Mutating an antibody Fv against an Azospirillum ribbon-helix-helix protein

The binder covered a largely helical surface and an adjoining loop on a ribbon-helix-helix domain-containing protein from Azospirillum. Basic side chains lay there beside tyrosines and other hydrophobic residues.

Target: MICRNIRVNGRRTSLRMEQDIWDAVDDVARRRCLSVTELVSEIDNQRGNAGLTAELRVYVLGYYRKVIDRLDSYGMTRAAMIRSSEHAAEHTTLQ

Starting Fv: VH: DVQLQESGPGLVKPSQSLSLTCTVTGYSSSGRLVDNWIRQFPGNELEWMGYINIYGETGYNPSLKSRISITRDTSKNQFFLQLNPVTTEDTATYYCARLDIDSGALEYWGQGTLVTVSA VL: DIKMTQSPSLMSASPGEKVTMTCSASSSISDIYWYQQKPRSSPKPWIYLTSNLASGVPARFSGSGSGTSYSLTISSMEAEDAATYYCQQDKNGRLTFGAGTKLEIK

Modelled complex:
Amino acid sequence: MICRNIRVNGRRTSLRMEQDIWDAVDDVARRRCLSVTELVSEIDNQRGNAGLTAELRVYVLGYYRKVIDRLDSYGMTRAAMIRSSEHAAEHTTLQ
Amino acid sequence: DVQLQESGPGLVKPSQSLSLTCTVTGYSSSGRLVDNWIRQFPGNELEWMGYINIYGETGYNPSLKSRISITRDTSKNQFFLQLNPVTTEDTATYYCARLDIDSGALEYWGQGTLVTVSA
Amino acid sequence: DIKMTQSPSLMSASPGEKVTMTCSASSSISDIYWYQQKPRSSPKPWIYLTSNLASGVPARFSGSGSGTSYSLTISSMEAEDAATYYCQQDKNGRLTFGAGTKLEIK
Repeated sequence: MICRNIRVNGRRTSLRMEQDIWDAVDDVARRRCLSVTELVSEIDNQRGNAGLTAELRVYVLGYYRKVIDRLDSYGMTRAAMIRSSEHAAEHTTLQ
Repeated sequence: DVQLQESGPGLVKPSQSLSLTCTVTGYSSSGRLVDNWIRQFPGNELEWMGYINIYGETGYNPSLKSRISITRDTSKNQFFLQLNPVTTEDTATYYCARLDIDSGALEYWGQGTLVTVSA
Repeated sequence: DIKMTQSPSLMSASPGEKVTMTCSASSSISDIYWYQQKPRSSPKPWIYLTSNLASGVPARFSGSGSGTSYSLTISSMEAEDAATYYCQQDKNGRLTFGAGTKLEIK
């Protein structure tokens, strides 16, 4: 667990999360062309009663899953290639 | 920076084939790209036609699937649209556009080319 | 296929007014994309992933929404914002667009 002090919507906030989660937050912020402060503030504004760190974990996981889903949809993953091979074999068998 | 440009005949007769080329120039920093054809009808409605990925795999709008073929030539940095046969309802401005998988956005668009299908 | 319904089809705003336009999906989607198109020009990416401004888009623009209901907001209308705005979804790699909202300056 790593503690970082971040200004969230103008307030200094102390957050504790695993190193891998901080790495994901930093990576997603970079990919979105946001500072970590901007990203965390955006998630803070959108959360209901859930804790900020819990929402950040869900958010980064969802972000990566969406990228993987797009790769799948456009035939650019091993899973998509396996599905394509199964469809070709199924089509050939039915004929 | 990446630039896309459509080229091909502006006038096609009904029942014939529409063939367009998209030429891509410039540098892309990402290898996670999907190239698309999109058309805009005279009433300004946009219709996605299909994609081709870097491996040459395609996916098509089901409404066009029997008539559309998208291919590419990586040596010339080009990809192609073939729509056969065409009717006057295929009259539209045709765009090629490049999708960035990371953002999911159609980030780069060509200037568009008007294709009129008329006897 | 997921149908995208934009409302209104046409609207006007004076400089400085707040502008809000909406886009509804026929079933739940994860994110929406917005494009700005001016006459005789190709569409430009404007907002991606529901709320992320594309490069060069002024900070007066914002996007929001979830599920089936999404919006684009301009906090203070400027003359250069007059354009047609299209929303788009990409669920399952099948792209569908709204019919557009034409925004005019008064």

All structures and binding changes here were computed, and none was observed experimentally. Numbering was sequential along each chain. Each design was compared with the template, the best design up to that point.

The first design was heavy-chain G31D+G104R with light-chain S30R. The old residues grazed target M76, R70 and K66, respectively. With these mutations, predicted affinity fell sharply. No reliable pose emerged, but both new arginines would have sat near basic target residues, making repulsion a plausible cause.

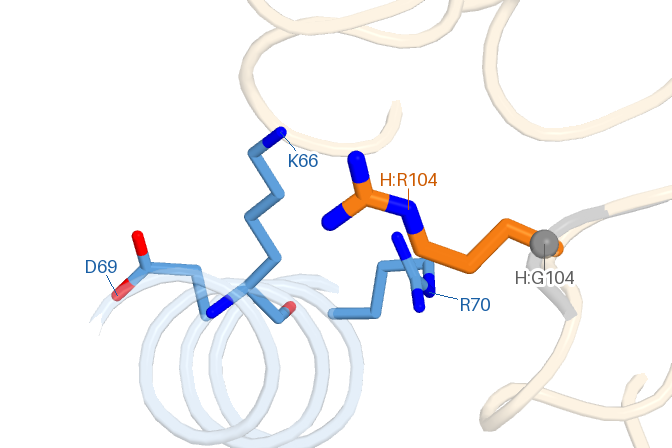
Heavy-chain G104R laid onto the template's pose by target K66, D69 and R70, with the old side chain gray, the new one orange and target residues blue. Only one of the repeated predictions is pictured each time, with dashes for its possible hydrogen bonds; some don't hold up in repeat predictions, and the text doesn't count them.

Next came heavy-chain V34I+L99D with light-chain D31E+S51K. Heavy-chain V34 and L99 packed on target Y74; light-chain D31 formed a salt bridge with target K66, and S51 brushed target R32 and E42. As for this set, the binder ended up binding far worse in the model. Its placement was uncertain. Burying an aspartate against the tyrosine ring may have been costly.

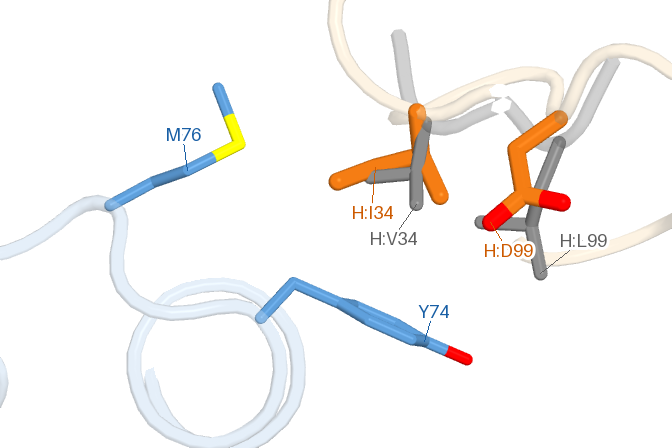
Heavy-chain V34I+L99D laid onto the template's pose by target Y74 and M76.

Heavy-chain L99Y+S103T was combined with light-chain S30R+D31L. Heavy-chain L99 lay against target Y74 and S103 skimmed target R70, while both light-chain residues met target K66, D31 through its salt bridge. Upon mutation, the complex was predicted to form much less readily. No dependable pose was found. Removing an acid and adding a base beside the target's lysine probably spoiled the charge match.

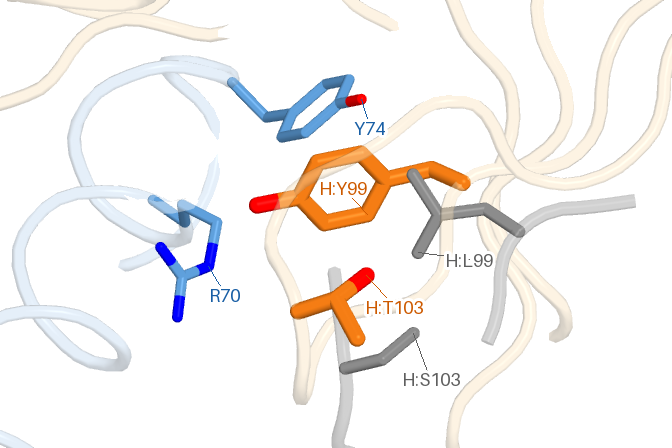
Heavy-chain L99Y+S103T with target R70 and Y74.

Heavy-chain D102S was paired with light-chain G93A. The aspartate had a salt bridge to target R31 and a backbone hydrogen bond to target R70; the glycine hardly reached target S73 and Y74. The model said the pair strengthened the interface, and it became the template. The serine kept only the backbone bond, while the alanine packed on target S73 and Y74. Its added methyl may have filled a small gap and outweighed the lost salt bridge.

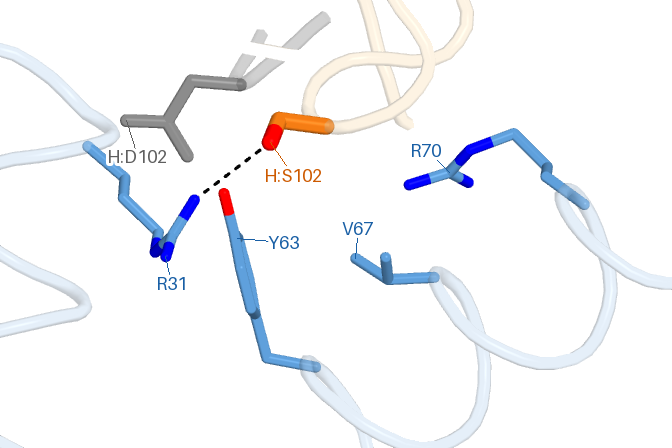
Heavy-chain D102S with target R31, Y63, V67 and R70.

Heavy-chain N53G+S103N came with light-chain D31L+Y48R. Heavy-chain N53 hydrogen-bonded to the backbone of target Y74 and packed on target M76, and light-chain D31 paired with target K66. Heavy-chain S103 and light-chain Y48 grazed target R70 and R32, respectively. Versus the template, predicted binding was worse. Heavy-chain N103 gained hydrogen bonds to target Y63 and the R31 backbone, but the old asparagine's bond and the salt bridge disappeared. Those losses, with light-chain R48 near the like charge of target R32, likely outweighed the gains.

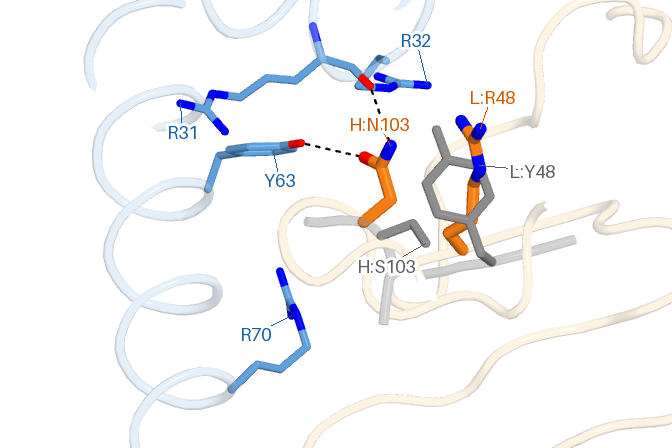
Heavy-chain S103N and light-chain Y48R with target R31, R32, Y63 and R70.

Heavy-chain I101Y was tried with light-chain Y33H+N52L. The isoleucine packed on target R70, L71, Y74 and M76, and its backbone bonded to R70. Light-chain Y33 brushed target R70, and N52 packed on and hydrogen-bonded to target R32. With these mutations, computed affinity dropped steeply. The new tyrosine kept its hydrophobic neighbours but lost target R70, the histidine made no lasting contact, and the leucine only skimmed target R32. Light-chain D90 gained bonds to target R70 and Y74, apparently too little to compensate.

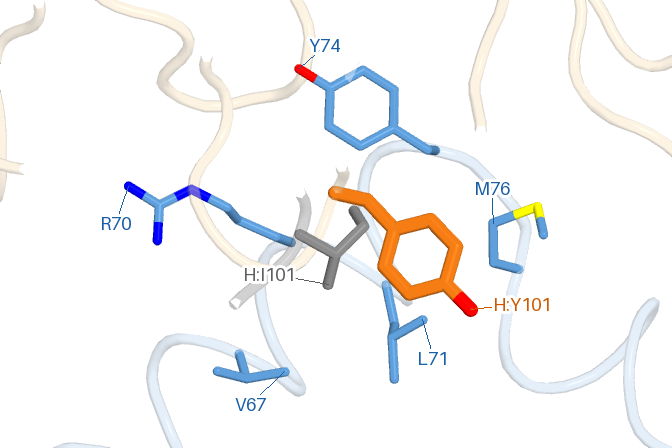
Heavy-chain I101Y with target V67, R70, L71, Y74 and M76.

In heavy-chain Y55E+L99F with light-chain N92Y, the old residues packed on target M76, packed on Y74 and grazed S73, respectively. As for this combination, modelled binding ended up far worse. The phenylalanine still met target Y74 and the new tyrosine still grazed S73, but the glutamate found no stable partner. Heavy-chain I54 and I101 also left target M76, so uncovering that methionine was a likely cause.

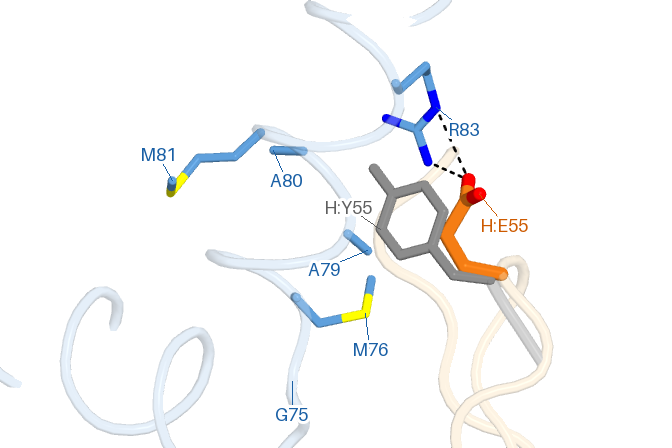
Heavy-chain Y55E with target G75, M76, M81 and R83.

Heavy-chain V34W+I101A was joined by light-chain D31W. The valine touched target Y74, the isoleucine spanned target R70, L71, Y74 and M76, and the aspartate paired with target K66. Upon these changes, the complex was expected to form far less readily. No trustworthy pose resulted. Crowding by tryptophan, a cavity left by alanine and the missing charge could each have contributed.

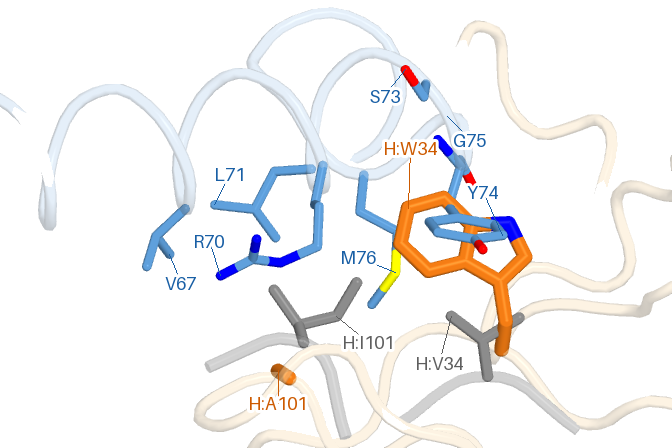
Heavy-chain I101A+V34W laid onto the template's pose by target R70, L71, Y74 and M76.

Heavy-chain Y51R+Y55F+L99G went in with light-chain N52T. Heavy-chain Y51 and L99 packed on target Y74, Y51 also bonded to the target's S73 backbone, and Y55 rested on target M76. Light-chain N52 hydrogen-bonded to target R32. The model said these mutations weakened the interface. The pose changed, putting the arginine on target C33 and the phenylalanine on target Y63, K66, V67 and R70; the glycine and threonine had no steady partners. Stripping the packing around target Y74 may have released the original arrangement.

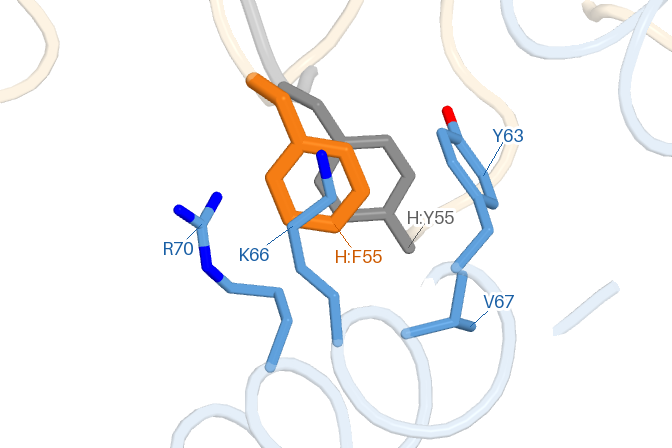
Heavy-chain Y55F with target Y63, K66, V67 and R70, the old binder laid onto the new pose.

Heavy-chain N53S+E57Q+S102Q followed. N53 bonded to the backbone of target Y74 and packed on target M76, E57 brushed target G75, and the backbone of S102 bonded to target R70. Versus the template, this design was predicted to bind about equally well, and it was not kept. Heavy-chain S53 retained the packing but not the hydrogen bond, while Q57 and Q102 gained bonds to target S84 and R31, respectively. Gains and losses seemed to cancel.

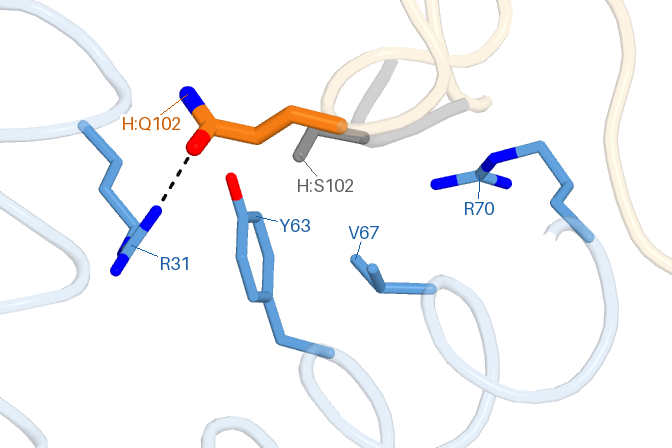
Heavy-chain S102Q with target R31, Y63, V67 and R70.

In heavy-chain R32F+L33Y+S102D, the arginine had packed on target M76, the leucine had just reached it, and the serine had its backbone bond to target R70. With these mutations, predicted affinity rose, and the design became the template. The phenylalanine packed on target L71 and M76, the tyrosine remained peripheral, and the aspartate restored the salt bridge to target R31. An aromatic ring on hydrophobic residues and an acid beside arginine plausibly outweighed two losses: heavy-chain Y51's bond to target S73 and heavy-chain I101's packing on target M76.

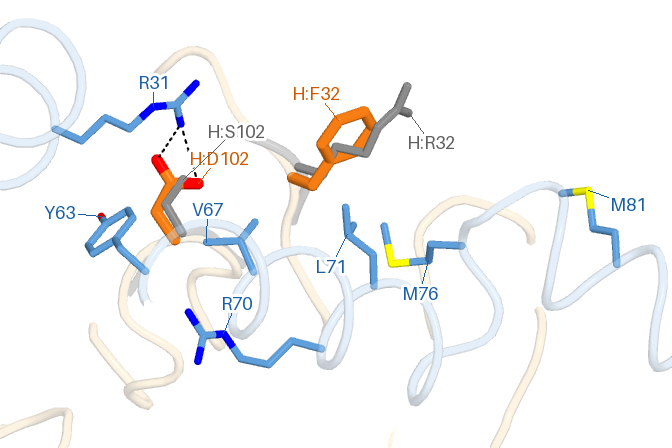
Heavy-chain S102D+R32F with target R31, R70, L71 and M76.

Heavy-chain V34P was combined with light-chain D31R+Y33H. The old residues packed on target Y74, paired with K66 and skimmed R70, respectively. As for these mutations, the binder ended up much worse in predicted binding. The proline packed on target Y74 and M76, but heavy-chain I101 lost Y74 and the histidine held no contact. The arginine sat near target R70, probably replacing attraction with repulsion.

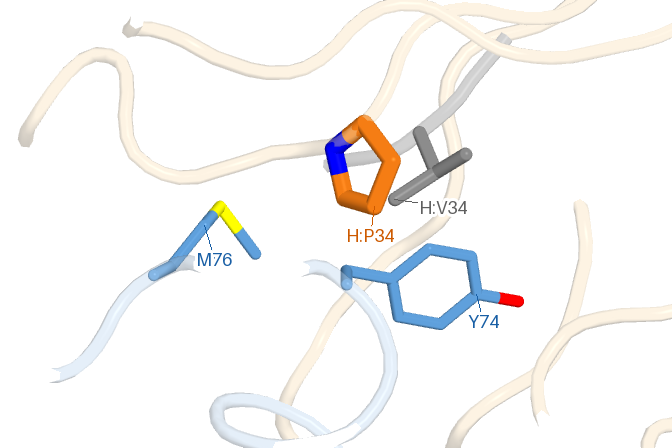
Heavy-chain V34P with target Y74 and M76.

Heavy-chain Y55N+E57N+D100R came with light-chain N52E. Heavy-chain Y55 packed on target M76 and M81, E57 grazed target G75, and D100 had no steady partner; light-chain N52 packed on and bonded to target R32. Upon mutation, the modelled complex formed more readily, and this became the template. The glutamate made a salt bridge with target R32 and a hydrogen bond to Y59, despite the nearby like charge of target E42. Heavy-chain N57 and R100 bonded to the target backbone at G75 and R31, respectively. Heavy-chain N55 kept only faint contacts, but I101 regained target M76. Together these gains probably repaid the lost tyrosine.

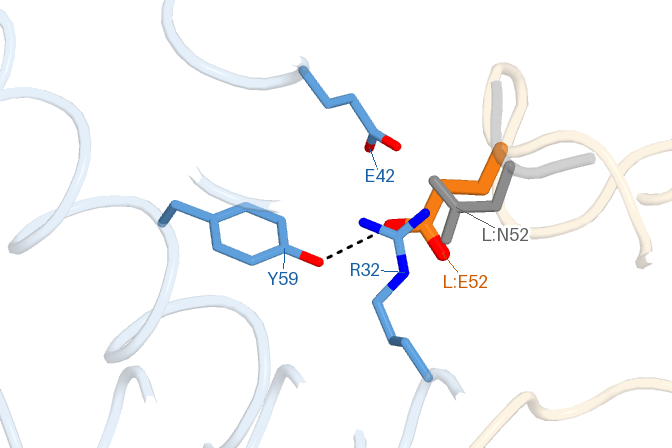
Light-chain N52E with target R32, E42 and Y59.

Heavy-chain Y33L+I101G+D102E was tried with light-chain L95G. Heavy-chain Y33 brushed target M76, I101 packed on target R70, L71, Y74 and M76, and D102 paired with target R31; light-chain L95 grazed target Y74. The model said the set weakened the interface. The glutamate preserved the salt bridge, but heavy-chain G101 kept only its backbone bond to target R70, and the other two lost contact. Heavy-chain F32 spread onto target V67, R70 and Y74, apparently without making up for the isoleucine.

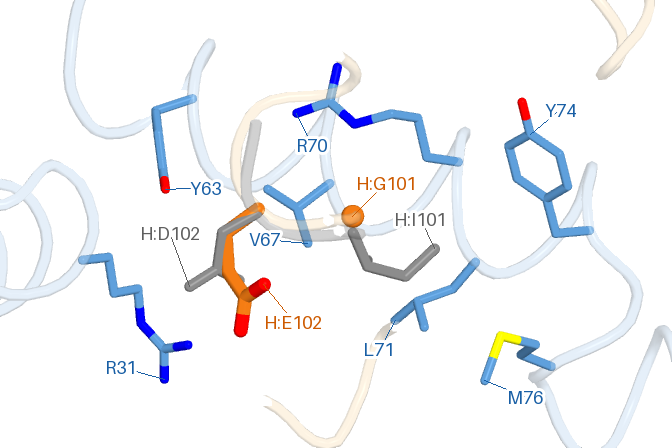
Heavy-chain D102E+I101G with target R31, R70, L71, Y74 and M76.

Heavy-chain D102S was paired with light-chain D90L. The heavy-chain aspartate packed on target R31 and formed a salt bridge with it, while the light-chain one skimmed target R70 and Y74. Versus the template, predicted binding was worse. The serine retained backbone bonds to target Y63 and R70, and the leucine packed on R70. The salt bridge vanished, as did heavy-chain N57's bond to target G75 and heavy-chain I101's packing on target M76. Losing two acids from this basic surface may have been responsible. D102S had earlier appeared in an improved design, so its own effect remained unresolved.

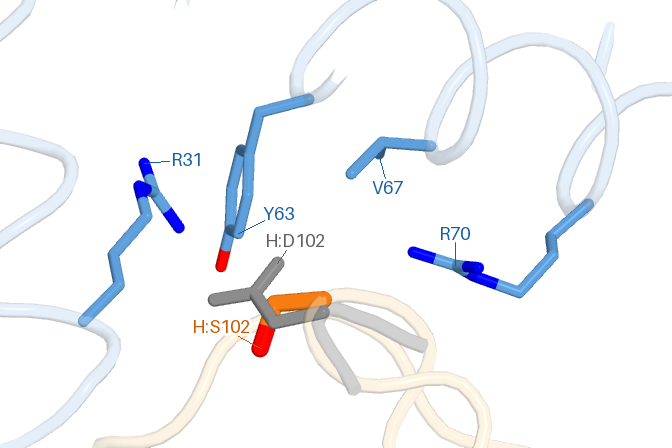
Heavy-chain D102S with target R31, Y63, V67 and R70.

The best design carried heavy-chain R32F+L33Y+Y55N+E57N+D100R and light-chain N52E+G93A. It was predicted to bind far better than the start, with a confidently modelled interface.

Final Fv: VH: DVQLQESGPGLVKPSQSLSLTCTVTGYSSSGFYVDNWIRQFPGNELEWMGYININGNTGYNPSLKSRISITRDTSKNQFFLQLNPVTTEDTATYYCARLRIDSGALEYWGQGTLVTVSA VL: DIKMTQSPSLMSASPGEKVTMTCSASSSISDIYWYQQKPRSSPKPWIYLTSELASGVPARFSGSGSGTSYSLTISSMEAEDAATYYCQQDKNARLTFGAGTKLEIK

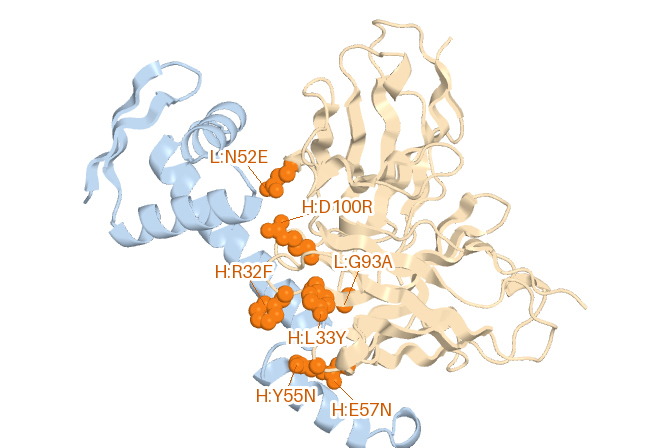
The whole final complex, with the target pale blue, the binder pale orange and side chains that differ from the start as orange spheres.

No mutation was tested alone, so these preferences were inferences. The predictions favored hydrophobic cover for target L71, Y74 and M76: aliphatic heavy-chain V34, I54, L99 and I101, aromatic heavy-chain F32 and Y51, and small light-chain A93. They favored acids facing the target's basic residues, with light-chain D31 at K66, light-chain E52 at R32 and, less certainly, heavy-chain D102 at R31. Exposed target backbone suited hydrogen-bonding side chains, namely heavy-chain N53 and N57 around Y74 and G75, and heavy-chain R100 at R31. The predictions argued against light-chain arginines near target R32, K66 or R70, and against replacing heavy-chain V34, L99 or I101 or light-chain D31, since every design that altered one of those four fared worse.